# Redesigning a minibinder against a C-type lysozyme inhibitor domain

The target was a C-type lysozyme inhibitor domain-containing protein from Rhodobacterales.

Target sequence: MTRAARSLILAAVAAVSVGAGLPAKAQSYATRTYLCDRGVEVPATYVVGPDYDLVVINVDGRQQTLVSEPSASGARYSWPSDGSVYVWWSKDDGATLLWKTPEGEVPVLTCIIP

Starting binder: NEEEELLQQILEEFEEQIRFSRRRLRALAGSGDSDKRRRIEKNLERKEKLRQKIFSENLFLLAQ

Here is the predicted structure of the unmutated complex.
Amino acid sequence: MTRAARSLILAAVAAVSVGAGLPAKAQSYATRTYLCDRGVEVPATYVVGPDYDLVVINVDGRQQTLVSEPSASGARYSWPSDGSVYVWWSKDDGATLLWKTPEGEVPVLTCIIP
Amino acid sequence: NEEEELLQQILEEFEEQIRFSRRRLRALAGSGDSDKRRRIEKNLERKEKLRQKIFSENLFLLAQ
């Protein structure tokens, strides 16, 4: 909730600029804290700009920045790497943390907004 | 402010990963594993382009 004042400011500016003009440069930061398996809490901050869409998650005390990728359903974020990386997949009030390797993806945490 | 700090942390993470990718490419110079080099180069280009977009779109905030 520490982002509420900034989100309100951004939302108000975006609402004022919704006319037919050129898109205003607007960036949004929204933090949601997920409750996951085994009581694990995962704070996730969605950082959306005109030309980028990111999520910053805090897992096992480490902050990880993940980049939006094409997805048929929900929102999928990963890191562009040829090695093993996390994948954050979110839809509605749910999310799944996956561990991706060249051999495939395995779920690590299943999460919901309580 | 928290948004500026987060953006700086994000950009630092990109810069660190870009440096790491460049070191990997140098270590693979002359190796026969051209598929691995190409994958690293492609992912490095994605990171560089994305870092630049984030940086350029937030210049006024980052100048604080």
């Amino acid at each position: 909730m520490t982002r509420a004042a900034r989100s309100l400011i951004l939302a108000a500016v975006a609402a004022v600029s919704v006319g037919a003009g050129l898109p205003a440069k607007a960036q949004s930061y929204a933090t949601r804290t997920y409750l996951c398996d085994r009581g694990v809490e995962v704070p996730a901050t969605y950082v959306v700009g005109p030309d980028y869409d990111l999520v910053v998650i805090n897992v096992d005390g480490r902050q990880q920045t993940l980049v939006s990728e094409p997805s048929a359903s929900g929102a999928r974020y990963s890191w562009p790497s040829d090695g093993s990386v996390y994948v954050w997949w979110s839809k509605d009030d749910g999310a799944t943390l996956l561990w991706k390797t060249p051999e495939g993806e395995v779920p690590v945490l299943t999460c919901i907004i309580p | 402010n928290e948004e500026e700090e987060l953006l700086q942390q994000i950009l630092e993470e990109f810069e660190e990963q870009i440096r790491f990718s460049r070191r990997r490419l140098r270590a693979l110079a002359g190796s026969g594993d051209s598929d691995k080099r190409r994958r690293i180069e492609k992912n490095l280009e994605r990171k560089e382009k994305l870092r630049q977009k984030i940086f350029s779109e937030n210049l006024f905030l980052l100048a604080q």

All structures and effects on binding described here were computed, not measured.

## Step 1: L6->W/E57->R

The starting design was the first parent, meaning the best design so far. Its L6, in helix 1, rested against target Y29 and V56. E57, in helix 2, touched target P50, D51 and Y52, with its negative charge close to that of D51.

This pair of replacements was predicted to underperform the parent by a wide margin. No reliable binding pose emerged, so contacts could not explain the loss or assign it to either replacement.

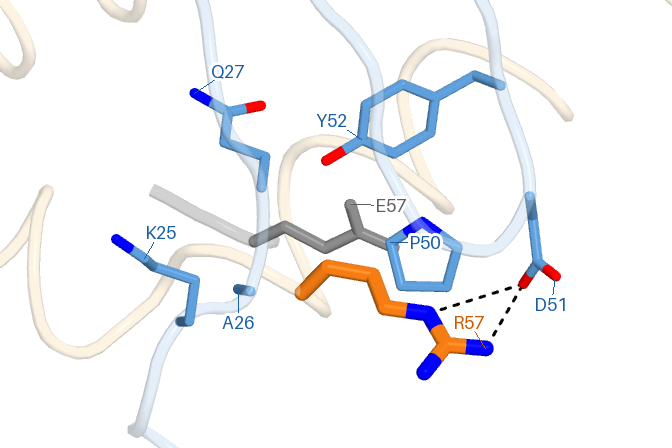
E57->R near target P50, D51 and Y52, with the old side chain in gray, the new one in orange and target residues in blue. Each close-up shows one of several predicted models, with close polar atoms joined by dashes; the text goes by what most predictions agree on, which may be fewer bonds.

## Step 2: E13->I/L50->K

Binder E13 lay against target T65 and hydrogen-bonded to both its side chain and its backbone. Binder L50 made a hydrophobic contact with target V67.

The mutant was expected to bind far less avidly than the parent, and could not be placed on the target with confidence. An isoleucine side chain cannot form hydrogen bonds, and lysine brings a charge to a nonpolar contact, so either could have been responsible.

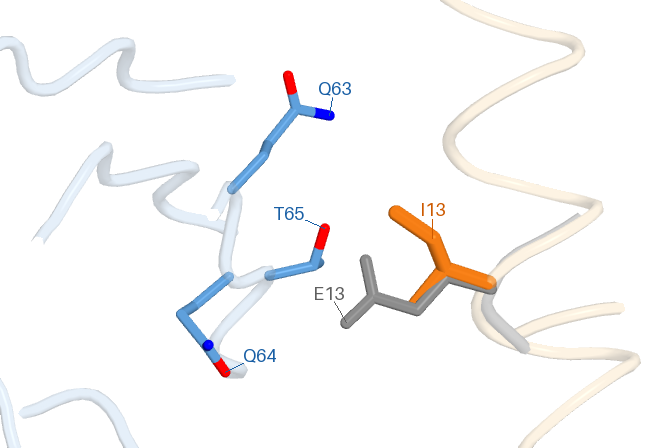
E13->I beside target Q63, Q64 and T65, with the variant laid onto the parent's pose.

## Step 3: E13->N/K47->F

E13, the partner of target T65, was now replaced along with K47, which lay across target W79 and P80 and hydrogen-bonded to the P80 backbone.

With these changes, the complex was predicted to form far less readily. N13 kept a hydrogen bond to target T65, and F47 still covered W79 and P80, but both bonds to the target backbone disappeared. Binder Q9, N43 and R46 also lost contacts with target Q63, S81 and P80, respectively. This broader loosening may have mattered more than any single bond.

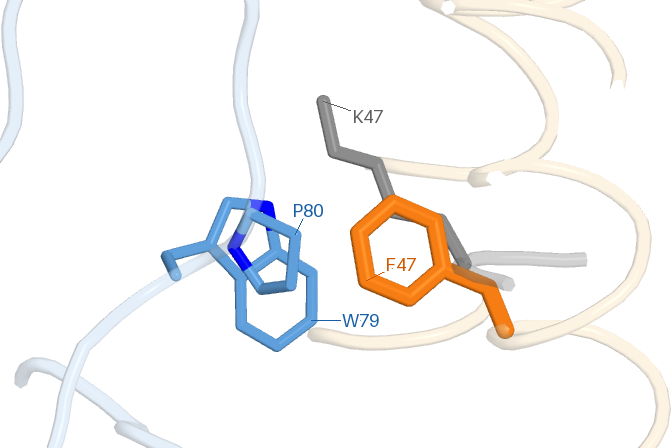
K47->F beside target W79 and P80.

## Step 4: E2->D/F14->M

Binder E2 had no lasting contact with the target, whereas F14 leaned on target W79.

In the prediction, this pair fell short of the parent. D2 stayed clear of the interface and M14 still reached W79, but binder Q9 lost its hydrogen bond to target Q63. Flexible methionine may have supported the tryptophan less well than the ring did, although its effect was not isolated.

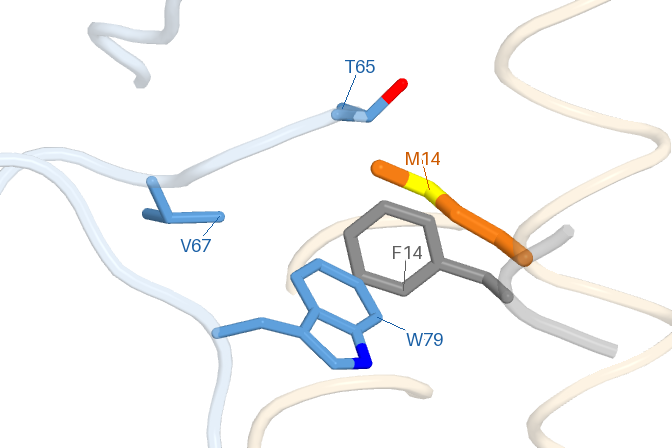
F14->M among target T65, V67 and W79.

## Step 5: E2->R/E3->W

Of these two glutamates near the binder's N terminus, only E3 had a steady partner, target Y29.

The mutant was expected to bind less avidly than the parent. R2 only grazed Y29, while W3 covered both Y29 and target V47. The binder shifted, however, and its Q9 bond to target Q63 was lost. The larger side chain may have gained local contact at the expense of the fit farther along the helix.

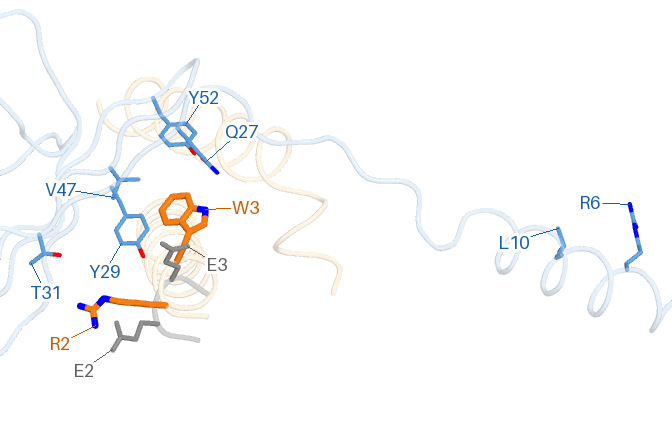
E2->R/E3->W near target Q27, Y29 and V47.

## Step 6: E3->R/R24->N

Binder E3 sat against target Y29, and R24 formed a salt bridge with target D82.

After both replacements, the complex was predicted to form about as readily, and the parent was retained. R3 kept the Y29 contact despite the reversed charge, while N24 found no steady partner. Unless the effects cancelled, neither the charge at position 3 nor the salt bridge contributed much.

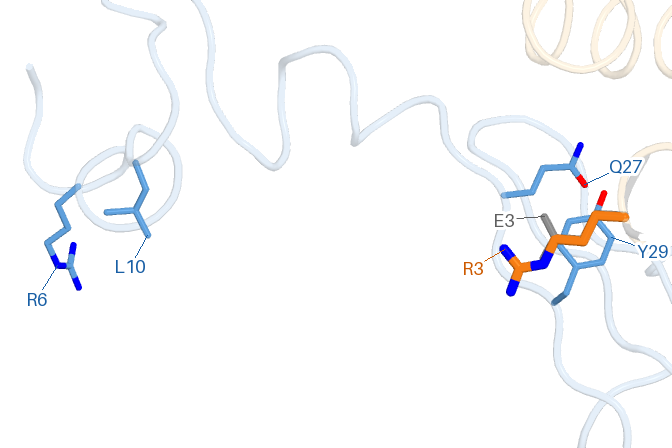
E3->R near target Q27 and Y29.

## Step 7: R39->F/N58->V

In helix 2, R39 only brushed target D82, while N58 hydrogen-bonded to target Q27 and Y52.

The pair's computed standing was below the parent's. Neither new side chain engaged the target steadily, and the pose moved. Binder L6 picked up target T45, but Q9 and K47 lost their hydrogen bonds and N43 left target S81. Valine cannot reproduce the bonds of an asparagine amide, so the binder plausibly lost an anchor.

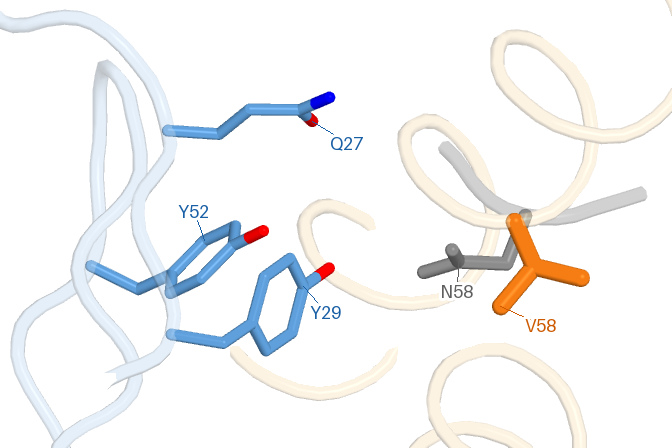
N58->V beside target Q27, Y29 and Y52.

## Step 8: N43->F/S56->A

Binder N43 touched P80 and S81 in a target loop, and S56 had no regular partner.

The mutant was expected to bind more avidly, and it became the new parent. F43 spanned target P80, S81 and D82, while A56 remained off the interface. Elsewhere, binder L6 gained target T45, and E57 stopped pressing against target D51. A broad aromatic face suits a proline-containing loop, which could explain the gain, but alanine may also have helped by stabilizing helix 2.

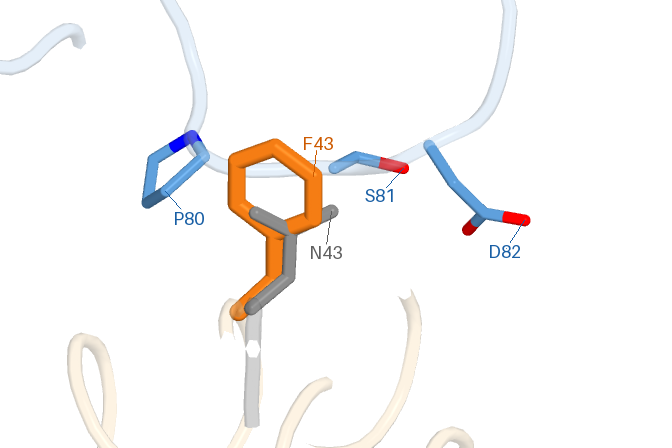
N43->F beside target P80, S81 and D82.

## Step 9: Q17->K/N58->A

In the parent, now carrying F43 and A56, Q17 rested on target W79 and N58 still bonded to target Q27 and Y52.

With these replacements, the modelled complex formed far less readily. K17 stayed on W79, but A58 made no steady contact, and neighboring E57 lost target P50. As in step 7, removing the amide at position 58 was a likely cause, though the new charge at 17 could have added to the damage.

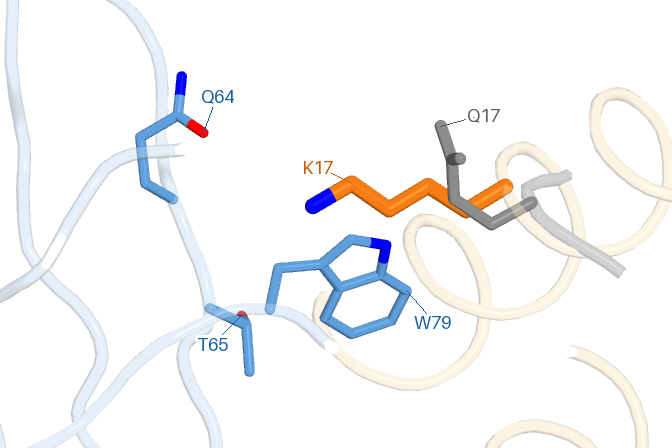
Q17->K near target Q64, T65 and W79.

## Step 10: R24->Y/E57->W

Binder R24 paired with the charge of target D82, and E57 lay against target P50 and Y52.

These replacements were predicted to leave the design far behind the parent. There was no trustworthy pose to interpret. Since loss of the salt bridge had been tolerated in step 6, the bulk of one or both aromatic residues seemed a likelier problem.

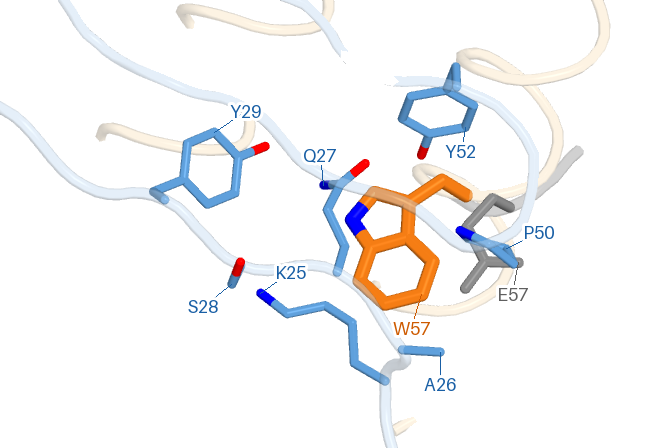
E57->W near target Q27, P50 and Y52, with the variant laid onto the parent's pose.

## Step 11: Q17->G/E57->H

This step changed Q17, which sat on target W79, and E57, which contacted P50 and Y52 on either side of the target's acidic D51.

The mutant was expected to bind far more avidly, and both replacements were carried forward. H57 kept the P50 and Y52 contacts, while G17 hardly reached W79. Along helix 1, I10 gained target T65, E13 gained a hydrogen bond to target Q63, and F14 gained target V67, although L7 eased away from target Y29.

Removing the side chain at 17 may have let the helix settle closer, and histidine offered a compact ring without a negative charge near D51. The two contributions could not be separated.

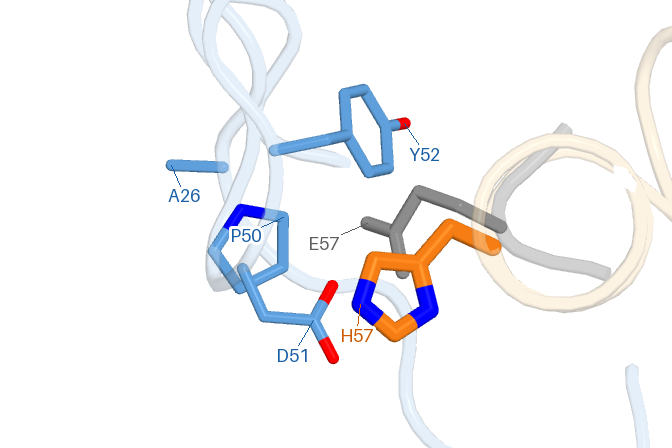
E57->H beside target P50, D51 and Y52.

## Step 12: E3->W/E4->I

In the new parent, E3 still touched target Y29, and E4 had no consistent contact.

The pair was computed to underperform the parent badly. W3 spread across target Q27, S28, Y29 and V47, while I4 stayed free. The binder moved and made new contacts, including a hydrogen bond from E2 to target Y29, but L6, Q9 and I10 lost target V56, Q63 and L54, respectively. The added contacts apparently did not compensate for that lost packing.

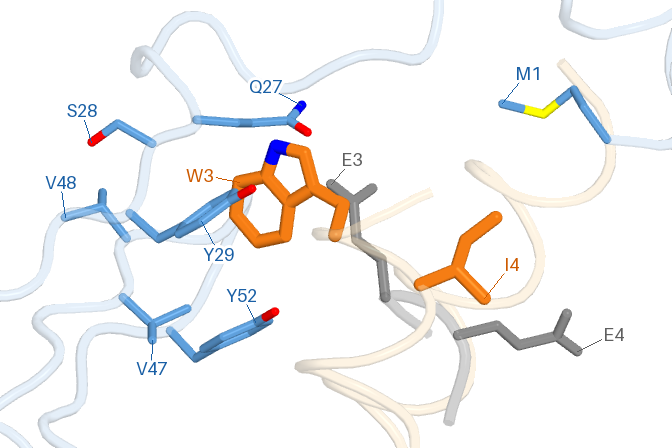
E3->W/E4->I near target Q27, S28, Y29 and V47.

## Step 13: F43->E/L50->D

Binder F43 covered the target loop from P80 to D82, and L50 rested on target V67.

With acids at both positions, the complex was predicted to form less readily. E43 kept the loop contacts and bonded to the D82 backbone, but brought two negative charges together. D50 scarcely reached V67. Charge repulsion and lost hydrophobic packing probably outweighed the new contacts of binder R46 with target V67 and binder I54 with target L54.

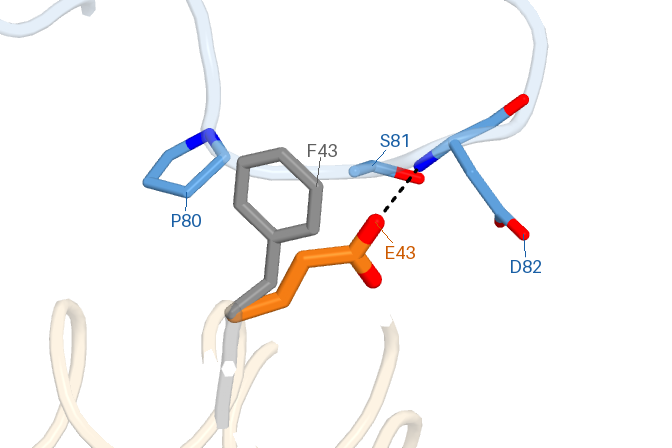
F43->E beside target P80, S81 and D82.

## Step 14: E3->W/E13->D

Binder E3 touched target Y29. E13 lay along target Q63, Q64 and T65, hydrogen-bonding to Q63, T65 and the T65 backbone.

The mutant was expected to bind much as the parent did, and was not kept. The shorter D13 still bonded to Q63 and T65, though not to the backbone. W3 contacted target Q27, Y29 and V47, and the pose shifted again, with binder L6 leaving Y29 and I10 leaving T65. The backbone bond thus looked dispensable here.

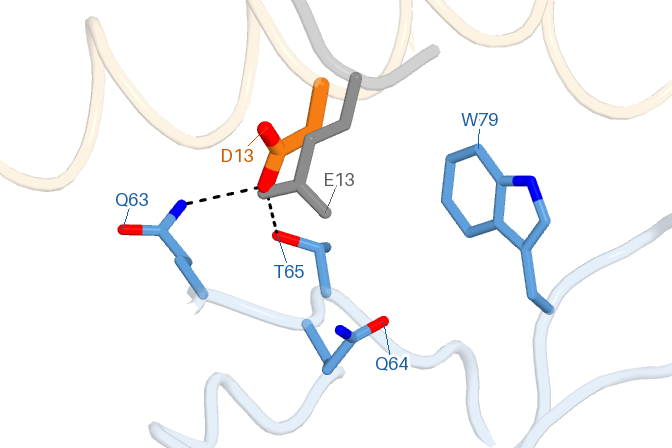
E13->D beside target Q63, Q64 and T65.

## Step 15: E3->Q/K47->L

Binder E3 rested on target Y29, while K47 lay over target W79 and P80 and bonded to the P80 backbone.

After these changes, the modelled complex formed about as readily, so the parent stayed. Both new side chains preserved the packing, and binder I40 gained target D82. Leucine could not make the hydrogen bond, which suggested that lysine's hydrocarbon stretch had been the more useful part.

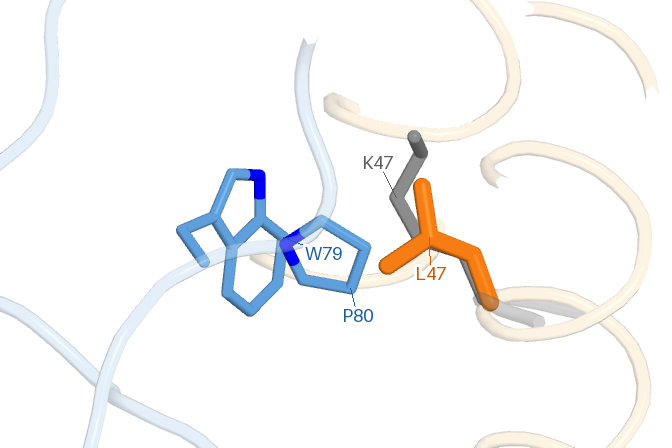
K47->L beside target W79 and P80.

## Step 16: E3->D/R39->H

Binder E3 contacted target Y29, and R39 only skimmed target D82.

This pair roughly matched the parent in the prediction and was not adopted. D3 still reached Y29, and H39 settled against D82. Both positions seemed peripheral enough that a shorter side chain or an extra contact made little difference.

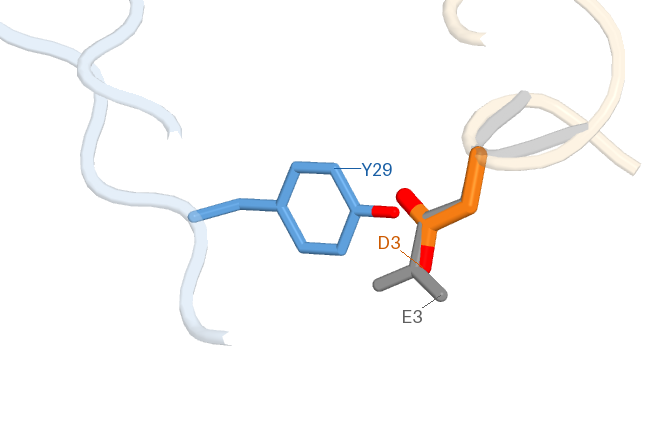
E3->D beside target Y29, with the parent laid onto the new pose.

## Step 17: E13->R/F14->L

Binder E13 held the hydrogen bonds to target Q63 and T65, and F14 bridged target V67 and W79.

The mutant was expected to bind about as avidly as the parent, which remained in place. R13 lost those bonds but lay against T65 and W79, while L14 kept only W79. Binder I10 traded target L54 for V47, L50 reached target Y52, and R46 formed a salt bridge with target E69. These rearrangements may have offset the losses.

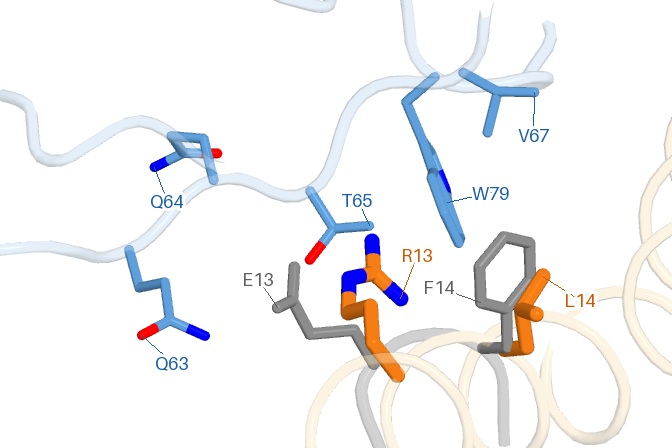
E13->R/F14->L among target Q63, T65, V67 and W79.

## Step 18: E2->D/L7->Y

Binder E2 was off the interface, and L7 made only glancing contact with target Q27 and Y29.

With both replaced, the complex was predicted to form about as readily, and the parent was kept. D2 remained unengaged, while Y7 hydrogen-bonded to target Q27 and lay against it and V47. The contacts did not explain why this brought no gain.

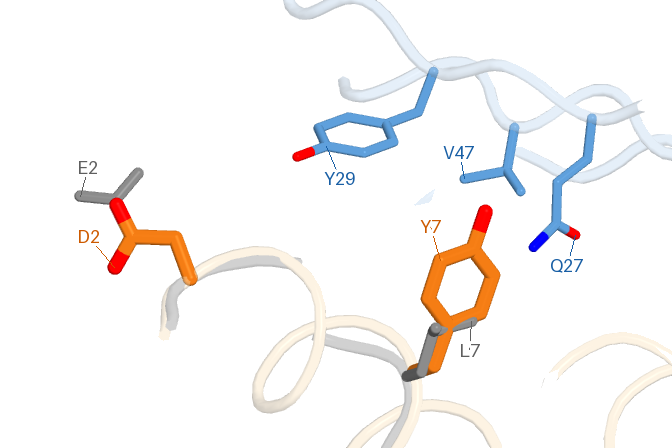
E2->D/L7->Y with target Q27, Y29 and V47, the parent laid onto the new pose.

## Step 19: E2->M/F14->Y

Binder E2 again had no steady partner, while the F14 ring sat against target V67 and W79.

The pair's predicted standing was far below the parent's, and no dependable pose was found. Tyrosine's hydroxyl may have been hard to accommodate in that nonpolar patch, but this was a chemical inference, and M2 could not be ruled out.

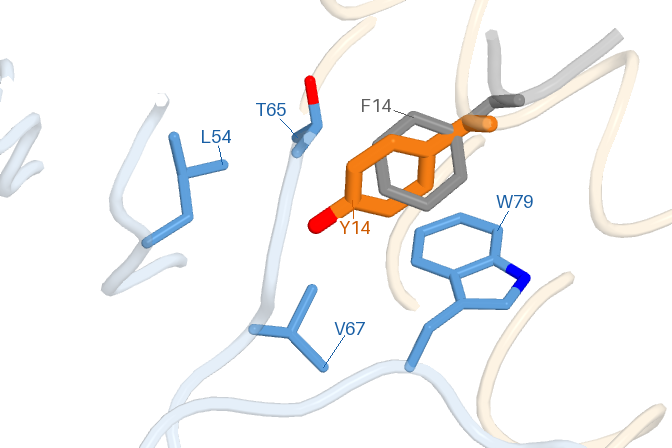
F14->Y among target L54, T65, V67 and W79.

## The final design and what the target favored

The best design came from step 11. It carried Q17->G/N43->F/S56->A/E57->H and was predicted to bind far better than the start, with a confidently modelled interface.

Final binder: NEEEELLQQILEEFEEGIRFSRRRLRALAGSGDSDKRRRIEKFLERKEKLRQKIFAHNLFLLAQ

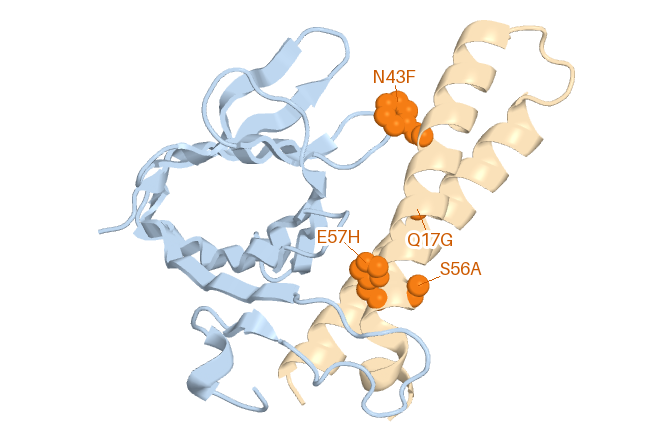
The final complex, with the target in pale blue, the binder in pale orange and side chains that differ from the start as orange spheres.

The predictions favored a hydrophobic face on helix 1, with L6 on target Y29 and V56, I10 on target L54, V56 and T65, and F14 on target V67 and W79. Leucine was tolerated at 14 alongside R13, whereas designs with methionine or tyrosine there lost ground. E13 supplied hydrogen bonds to target Q63 and T65, although aspartate and arginine were also accepted in their pairings.

On helix 2, they favored an aromatic residue at 43 over the target's P80 loop, an aliphatic stretch at 47 against target W79 and P80, leucine at 50 on target V67, and an amide at 58 bonded to target Q27 and Y52. Histidine at 57 together with glycine at 17 gave the largest predicted gain.

Because replacements always came in pairs, the warnings are tentative. The predictions disfavored designs with a charge at 50, an acid at 43, arginine or tryptophan at 57, or a nonpolar residue at 58. Every design with tryptophan at 3 shifted its pose and none improved, so preserving the central packing appeared more valuable than adding contacts at the edge.